Researcher: A tryptophan sits in a loop of our target, a DUF3630 domain-containing protein from Alteromonadaceae, with a glutamate before it and a leucine and cysteine after. The binder facing it is an antibody Fv.

Target: MQQLTAEALKQQASRQDELILLAFPLPDTPARANQFANRLGVVLDAVPQPPEWGADRMQVIYSAGELRFLLCIEWLCDAMWLEPAGGAASNTDTLWQHISSK

Starting design: VH: EVKLVESGGGLVQPGGSLTLSCATSGFTFSGSDFYWVRQTPEKRLEWVAYIHRHLGKKYYSDAVKGRFTISRDNAKNTLFLQMSRLKSEDTAVYYCARAEKGALDYWGQGTSVTVSS VL: DVVMTQTPLSLPVSLGDQASISCRSSQSLDDFFFFNLLHWYLQKPGQSPKLLIYKVSNRASGVPDRFSGSGSGTDFTLKISRVEAEDLGVYFCSQPRKGPRLTFGGGTKLEIK

Here is the predicted structure of the unmutated complex.
């Protein structure tokens, strides 16, 4: 059973500028991408909105109280990250602290 | 109006170095991904390097890996290509181009690099 | 290694002719997320390439409706219903690959008979 845990998330997350890079292998099907997004919500105690899909991209908006953030996956560039999504309470420091507290 | 303008090309001896610049305007530079693409004397197009809008994601073709470095200055809206240990097969016109999902929707006019003894 | 093969290499036409250019990849994309990311560029004489068609069949801004793209899998086609002088130049197909590598076809030169 290989599910995302808070420990794994903290080990694979790193800050770069205004983003938090995630060094996980990218999900290789849409179903697995959705599963990852849902599991991330559980780990971060955050409620996901339905995913938005592009040609090579998926993003999901999460809410955890006043904190809002995005999960972004771009398959062409082999990249996965979190970024803050609007509001004065939503910045990289606050998002990092939220992740670190789990 | 979206504009990309390359500069810094020239004639250089094998083993030499050059730095190319790509000045941009008319769009949000920091939110965009870029390629360097070159056109050989035989008119073939070859990708050279790619930089994602997030600074930790740079990629290189096998032909230039270890010799070329792509970089960006978001404050100056400028893309760079540092080229070292140049070979005759690096002779080409070098273009910078804005990327949208692997489509190059805007290209500069190019800068010529000739590697010759 | 994915190779993009364009045919013909040179396509002589008279103005007003219909033209058809083929692009074939050595293998289909296996990844669902890269489906139909095939693009066409036109390089007019003395100019840099310009995006013509993206994602197989979508015309870029300002591209006349006499240009159409089609295809799937490994076989793609660009058609020009009535060639005009401004259409002359070299056409390139391109397909991105994982690890954002680009592969370009060798080009097809559209020229007057």
């Amino acid at each position: 059973m290989q599910q995302l845990t808070a420990e794994a998330l903290k080990q694979q997350a790193s800050r770069q500028d205004e983003l938090i890079l995630l060094a996980f292998p990218l999900p290789d099907t849409p179903a697995r991408a959705n599963q990852f997004a849902n599991r991330l919500g559980v780990v971060l105690d955050a409620v996901p909105q339905p995913p938005e899909w592009g040609a090579d991209r998926m993003q999901v908006i999460y809410s955890a109280g006043e904190l809002r953030f995005l999960l972004c996956i771009e398959w062409l560039c082999d990249a996965m990250w979190l970024e803050p999504a609007g509001g004065a309470a939503s910045n990289t420091d606050t998002l990092w602290q939220h992740i670190s507290s789990k | 109006e979206v504009k990309l303008v390359e500069s810094g090309g020239g004639l250089v001896q094998p083993g030499g170095s050059l730095t190319l610049s790509c000045a941009t305007s008319g769009f949000t530079f920091s939110g965009s991904d870029f390629y360097w693409v070159r056109q050989t004397p035989e008119k073939r197009l070859e990708w050279v390097a790619y930089i994602h809008r997030h600074l930790g994601k740079k990629y290189y073709s096998d032909a230039v890996k270890g010799r070329f470095t792509i970089s960006r200055d978001n404050a100056k809206n400028t893309l760079f290509l540092q080229m070292s240990r140049l070979k005759s097969e690096d002779t080409a016109v070098y273009y910078c181009a804005r990327a949208e999902k692997g489509a190059l929707d805007y290209w500069g006019q190019g800068t010529s690099v000739t590697v010759s003894s | 290694d994915v190779v993009m093969t364009q045919t013909p290499l040179s396509l002589p036409v008279s103005l007003g002719d219909q033209a058809s250019i083929s692009c074939r990849s050595s293998q289909s994309l296996d990844d669902f997320f890269f489906f139909n990311l095939l693009h066409w560029y036109l390089q007019k004489p003395g100019q840099s390439p310009k995006l013509l068609i993206y994602k197989v069949s979508n015309r870029a801004s300002g591209v006349p409706d006499r240009f159409s793209g089609s295809g799937s899998g490994t076989d793609f086609t660009l058609k020009i219903s009535r060639v005009e002088a401004e259409d002359l130049g070299v056409y390139f197909c391109s397909q991105p690959r994982k690890g954002p590598r680009l592969t370009f076809g060798g080009g097809t030169k559209l020229e007057i008979k």

How do they meet?

Modeller: Every structure and binding change here is a computational prediction, not an observation. H: and L: mark the heavy and light chains, target residues have no prefix, and numbering is sequential along each chain. That tryptophan is Trp75. L:Phe32, L:Phe33 and L:Phe34 cover the patch it forms with Pro30, Trp53 and Leu76. CDR-L3 lies along Leu76 and Cys77, while CDR-H2 meets Glu74, Cys77 and Trp81.

Researcher: What does L:P96V/L:G99Y do in CDR-L3?

Modeller: It is expected to reduce affinity greatly. L:Pro96 rests against Leu76, and L:Gly99 hydrogen-bonds to it, backbone to backbone. The variant cannot be placed reliably. Proline's rigidity and glycine's freedom may shape this loop, but neither mutation is isolated. The starting sequence remains the working design.

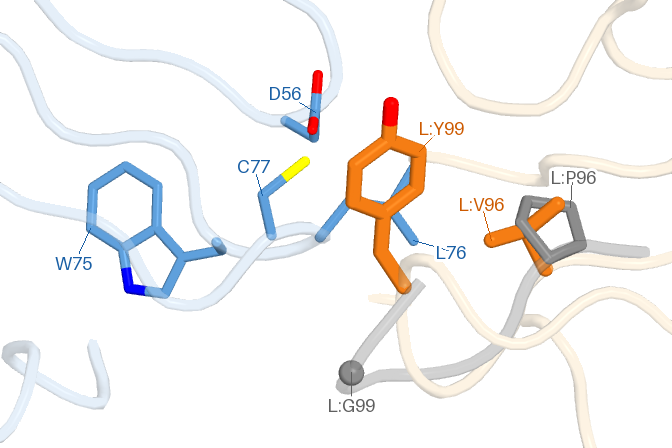
L:P96V/L:G99Y laid onto the earlier pose near Asp56, Trp75, Leu76 and Cys77, with old side chains gray, new ones orange and target residues blue. The close-ups each come from a single predicted structure, whose polar contacts are dashed; the text follows the consensus of the predictions, so the two can differ.

Researcher: And L:F34W, in CDR-L1?

Modeller: The predicted effect is neutral, so it is not kept. The larger ring exchanges Trp75 and Leu76 for Pro30 and Trp53, while L:Phe32 picks up Trp75. That looks like an even trade of nonpolar surfaces.

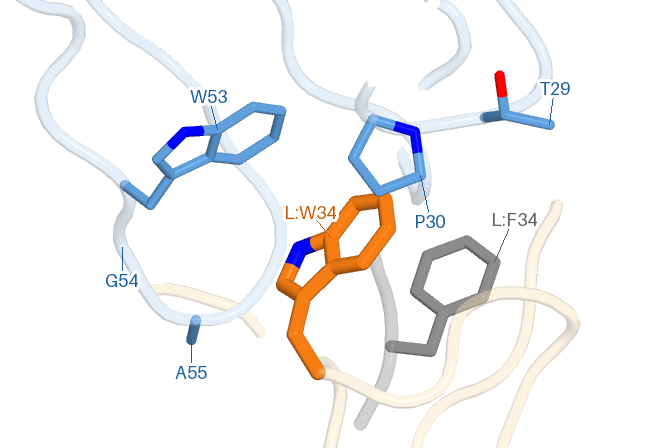
L:F34W near Pro30 and Trp53, with the old binder laid onto the new pose.

Researcher: What about H:A99L, in CDR-H3?

Modeller: It is expected to enhance affinity and joins the working design. Alanine has no consistent target contact, whereas leucine grazes Arg57, and H:Asp33 gains a salt bridge to that arginine. The added bulk may help position the charged pair.

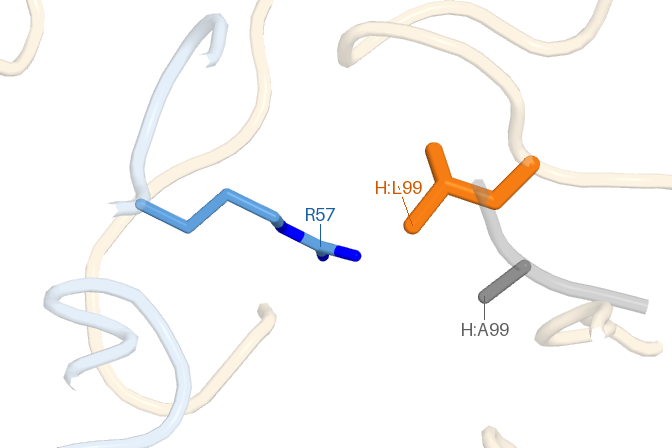
H:A99L beside Arg57.

Researcher: How does H:Y59R/L:P100R fare, in CDR-H2 and CDR-L3?

Modeller: Predicted affinity hardly moves, and the pair is dropped. H:Arg59 loses tyrosine's hydrogen bond to the Cys77 backbone. Where proline only brushes Leu76 and Cys77, L:Arg100 lies against both, bonds to the Leu76 backbone and forms salt bridges with Asp56 and Glu74, though close to the positive Arg57. Gains and losses may cancel.

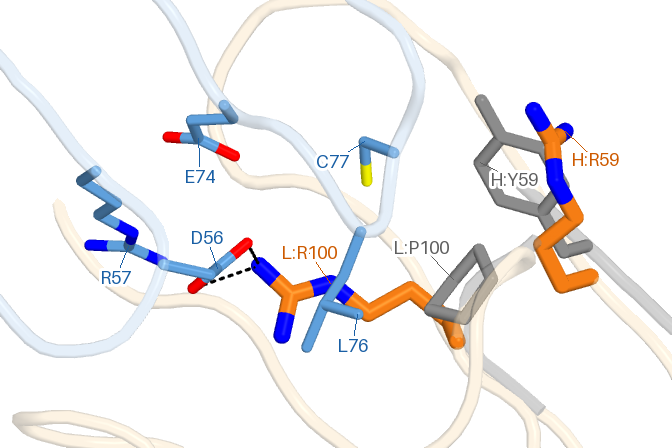
H:Y59R/L:P100R among Asp56, Arg57, Glu74, Leu76 and Cys77.

Researcher: What comes of H:H52D, in CDR-H2?

Modeller: The predicted effect is strongly negative. Histidine hydrogen-bonds to Glu74 and leans on Trp81; with aspartate, no dependable binding mode emerges. Losing the ring and putting a carboxylate beside Glu74 are both plausible costs, so histidine stays.

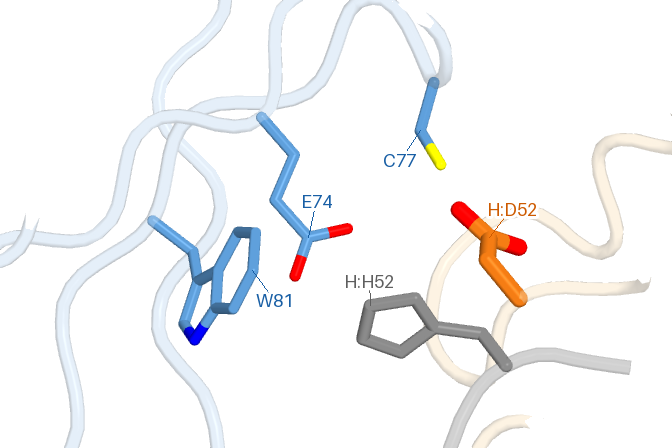
H:H52D with Glu74, Cys77 and Trp81.

Researcher: Suppose a round combines L:F34W/L:P96G?

Modeller: Expect a large reduction in affinity, so neither is adopted. L:Phe34 and L:Pro96 both contact Leu76, and the variant has no trustworthy placement. Since L:F34W alone is neutral in the earlier round, I suspect glycine loosens CDR-L3, or that disturbing both Leu76 partners is too much.

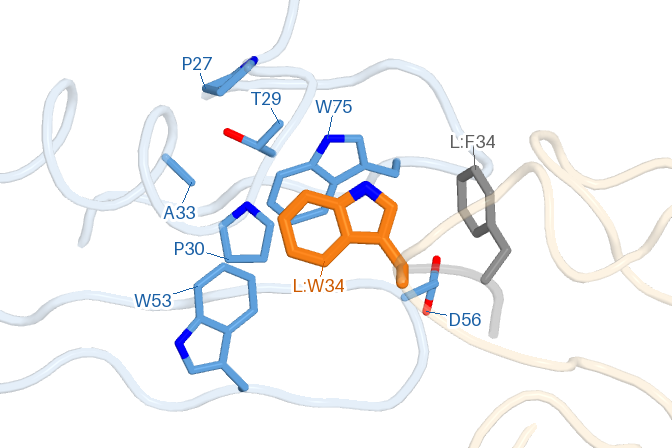
L:F34W laid onto the earlier pose near Pro30, Trp53 and Trp75.

Researcher: And H:H52R/L:F33M, in CDR-H2 and CDR-L1?

Modeller: That pair is expected to reduce affinity sharply and is discarded. It replaces the histidine against Glu74 and Trp81 and the phenylalanine against Trp53 and Trp75, leaving the complex uncertain. Arginine could complement Glu74 in charge yet be too long, but methionine may contribute too.

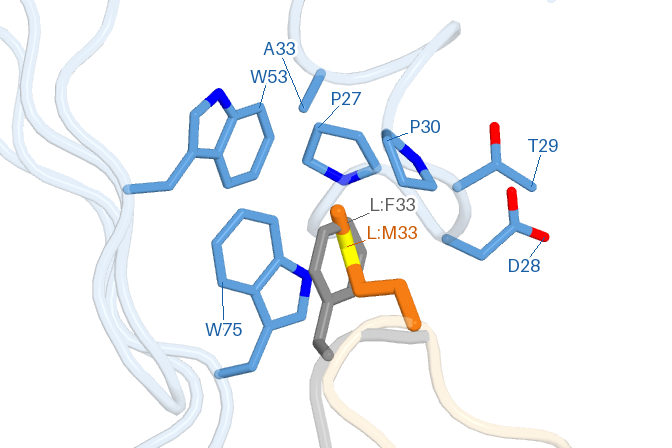
L:F33M near Pro30, Trp53 and Trp75.

Researcher: What does L:P100A do in CDR-L3?

Modeller: Its predicted effect is positive, and it is carried forward. Proline's glancing contacts with Leu76 and Cys77 give way to a backbone hydrogen bond with Leu76. Unlike proline, alanine has an amide hydrogen to donate, which may outweigh lost packing between H:His52 and Glu74 and between L:Pro96 and Leu76. L:Arg100 makes this bond too, but its charge or its partner mutation could mask the benefit.

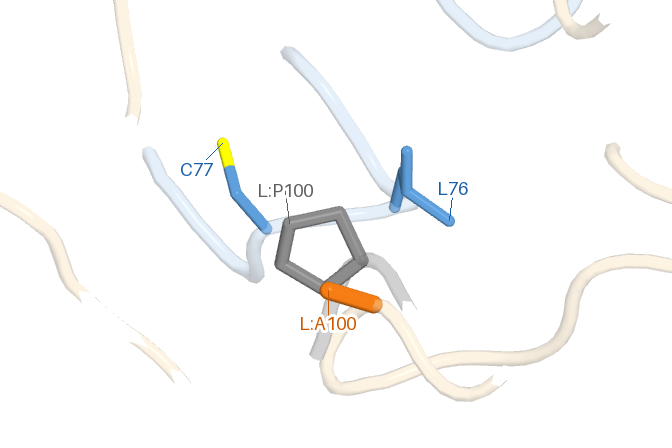
L:P100A beside Leu76 and Cys77.

Researcher: How about H:H54L/H:K101E, in CDR-H2 and CDR-H3?

Modeller: Together they are expected to enhance affinity, and both enter the working design. Histidine's packing against Leu19 becomes a light leucine contact with Leu19 and Glu83. Lysine only skims Ala55, whereas glutamate hydrogen-bonds to its backbone. A carboxylate suits an exposed backbone amide, though the credit belongs to the pair.

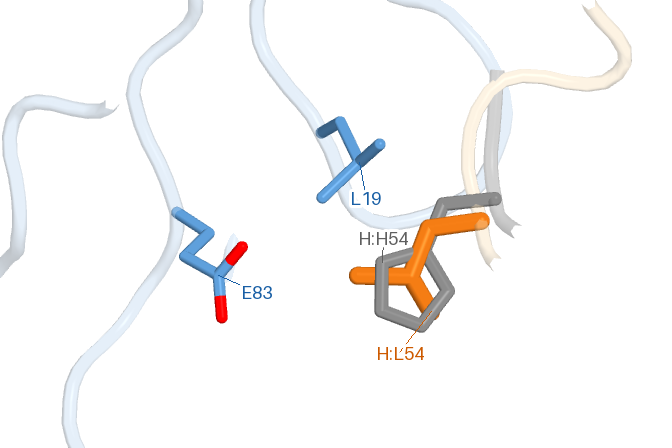
H:H54L near Leu19 and Glu83.

Researcher: Does L:F32W, in CDR-L1, change anything?

Modeller: Modelled affinity is about the same, so phenylalanine stays. Either ring sits against Pro30, and the extra surface apparently adds little.

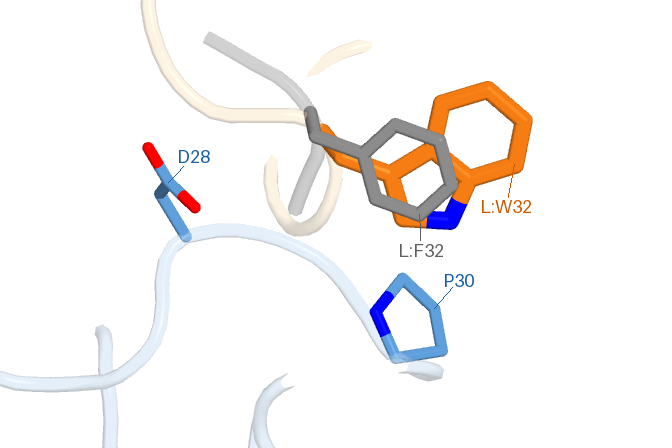
L:F32W with Asp28 and Pro30.

Researcher: What of L:F32R/L:R97P, spanning CDR-L1 and CDR-L3?

Modeller: A large negative effect is predicted, and the working design stands. L:Arg32 gives up Pro30, and L:Pro97 loses arginine's faint contact with Leu76. L:Phe35 gains Trp53 and Ala55, but L:Phe34 leaves Leu76 and the H:Asp33 salt bridge disappears. Charge may suit the Pro30 patch poorly, or proline may distort its loop.

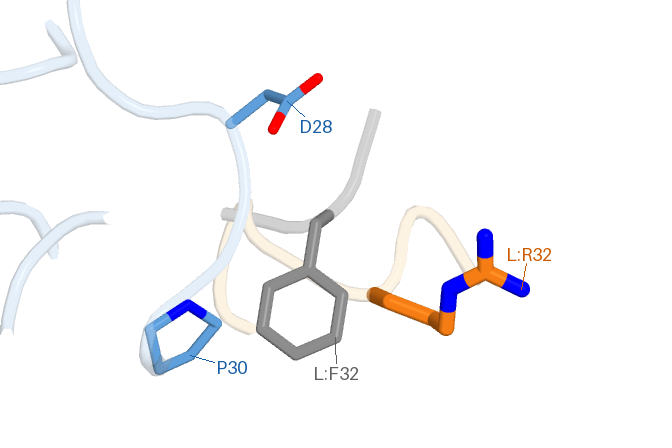
L:F32R beside Asp28 and Pro30.

Researcher: And H:L54F, back in CDR-H2?

Modeller: No real change in affinity is expected, so leucine remains. Phenylalanine turns light contacts into packing against Leu19 and Trp81, but H:His52 loses Trp81 and H:Asp33 loses Arg57. The two rings may compete for the same surface.

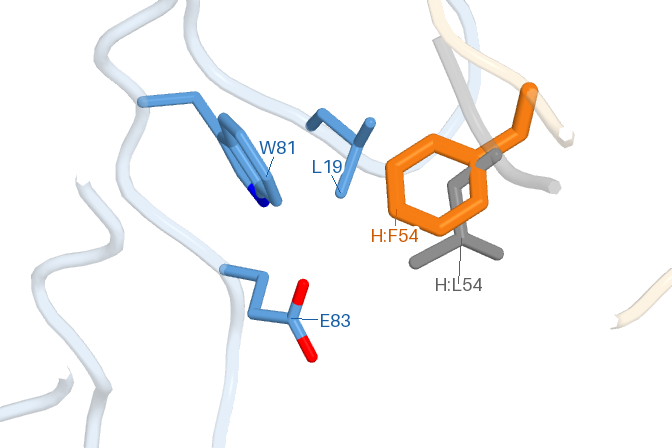
H:L54F with Leu19, Trp81 and Glu83.

Researcher: In the same loop, what about H:H52W/H:Y59V?

Modeller: It is expected to reduce affinity and is set aside. Tryptophan preserves histidine's Glu74 hydrogen bond and packing, adding Ala79. Valine loses tyrosine's hold on Cys77, and H:Leu55 loses Gln16 and Trp81. The shorter side chain or crowding by the larger ring could be responsible.

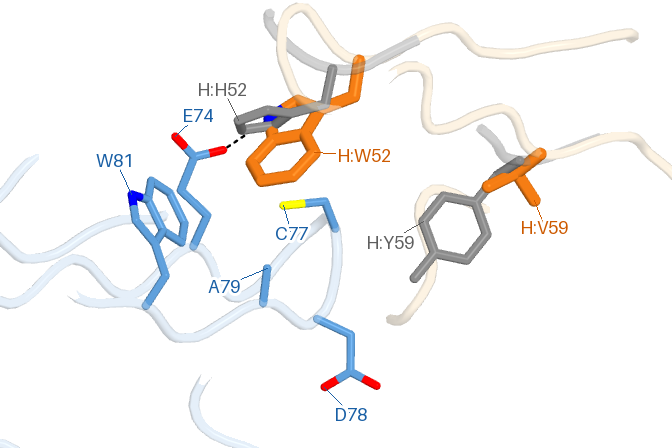
H:H52W/H:Y59V among Glu74, Cys77, Ala79 and Trp81.

Researcher: What happens with L:F33I/L:F34L, in CDR-L1?

Modeller: The predicted effect is positive, and both are kept. L:Ile33 retains Trp53 and Trp75 but exchanges Asp28, Thr29 and Pro30 for Ala55, Asp56 and Arg57. L:Leu34 retains Trp75 and Leu76, while L:Phe32 spreads onto Asp28, Trp53 and Trp75. Smaller hydrophobic neighbours may let that ring settle in, outweighing the loss of the H:Asp33 salt bridge.

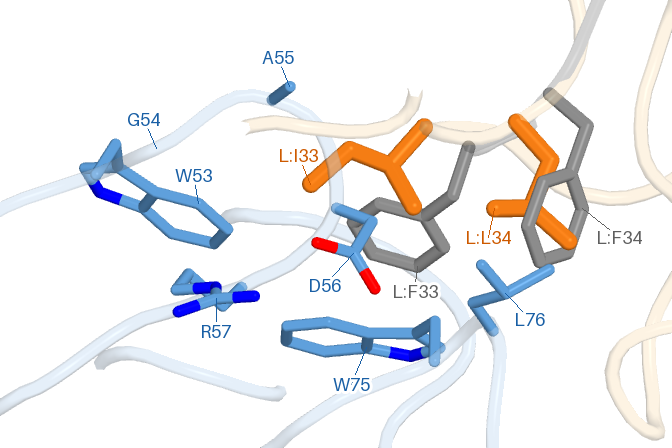
L:F33I/L:F34L near Trp53, Ala55, Asp56, Arg57, Trp75 and Leu76.

Researcher: How does L:N58D fare, in CDR-L2?

Modeller: Expect it to reduce affinity; asparagine stays. Neither residue makes lasting contact with the target. L:Leu34 and L:Pro96 lose Leu76 and L:Ile33 loses Ala55, suggesting an indirect effect whose cause the contacts do not reveal.

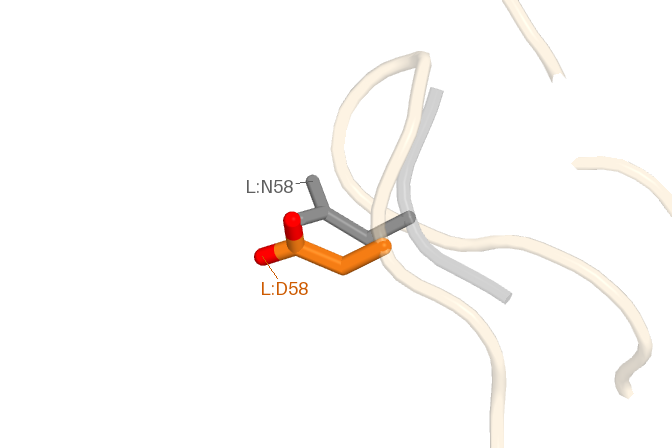
L:N58D, with no target residue close enough to draw.

Researcher: And H:D33N, in CDR-H1?

Modeller: The predicted effect is large and negative, so aspartate is retained. It sits near the similarly charged Glu74, which asparagine merely grazes. Removing that repulsion sounds helpful, but H:Arg53 switches its salt bridge from Glu74 to Glu83. The aspartate may hold that arginine in place within a network of charges.

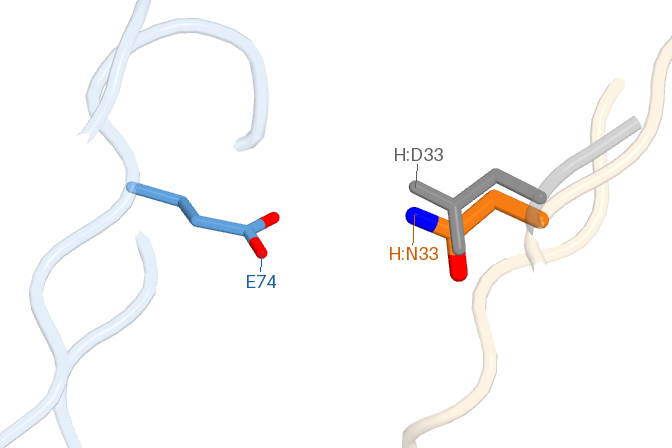
H:D33N beside Glu74.

Researcher: What does H:L55K do in CDR-H2?

Modeller: It is expected to reduce affinity and is not kept. Leucine lies against Trp81 and makes a backbone hydrogen bond to Gln16, while lysine finds no stable partner. H:Leu54 gains Leu19 and Trp81, apparently without making up the loss.

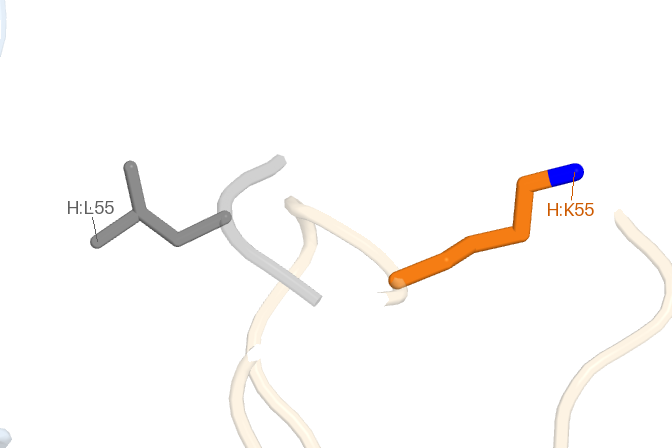
H:L55K, with the old binder laid onto the new pose and no target residue close enough to draw.

Researcher: Which design comes out best overall?

Modeller: The one carrying H:H54L/H:A99L/H:K101E and L:F33I/L:F34L/L:P100A. Together these are expected to enhance affinity greatly over the start, and the interface is modelled with confidence.

Final design: VH: EVKLVESGGGLVQPGGSLTLSCATSGFTFSGSDFYWVRQTPEKRLEWVAYIHRLLGKKYYSDAVKGRFTISRDNAKNTLFLQMSRLKSEDTAVYYCARLEEGALDYWGQGTSVTVSS VL: DVVMTQTPLSLPVSLGDQASISCRSSQSLDDFILFNLLHWYLQKPGQSPKLLIYKVSNRASGVPDRFSGSGSGTDFTLKISRVEAEDLGVYFCSQPRKGARLTFGGGTKLEIK

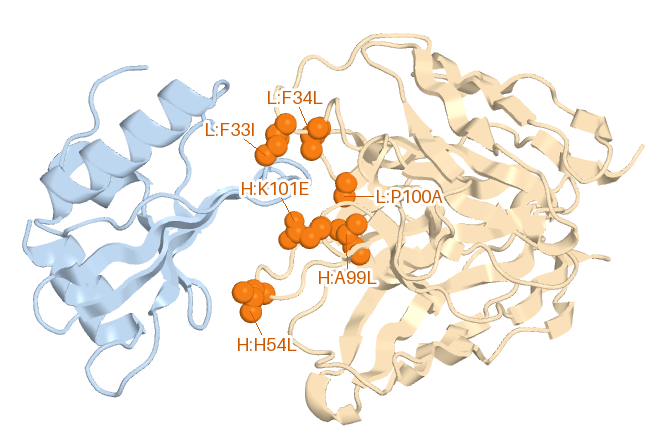
The whole final complex, with the target pale blue, the binder pale orange and side chains that differ from the start as orange spheres.

Researcher: So what does this target want from a binder?

Modeller: The predictions favor hydrophobic cover over Pro30, Trp53, Trp75 and Leu76: an aromatic ring at L:32, with smaller aliphatic side chains at L:33 and L:34. They also favor hydrogen bonds with the target's backbone, from L:Gly99 and L:Ala100 to Leu76, H:Tyr59 to Cys77, and H:Glu101 to Ala55. Around Glu74, they favor keeping H:His52, H:Arg53 and H:Asp33 together, with nonpolar H:Leu55 on Trp81 and leucine at H:99.

They argue against aspartate at H:52 or L:58, lysine at H:55, and neutralizing H:Asp33 just because it looks repulsive. Replacing L:Pro96 or putting a charge at L:32 also looks risky, though that evidence comes from paired mutations. Larger rings at L:32, L:34 or H:54 bring no predicted gain.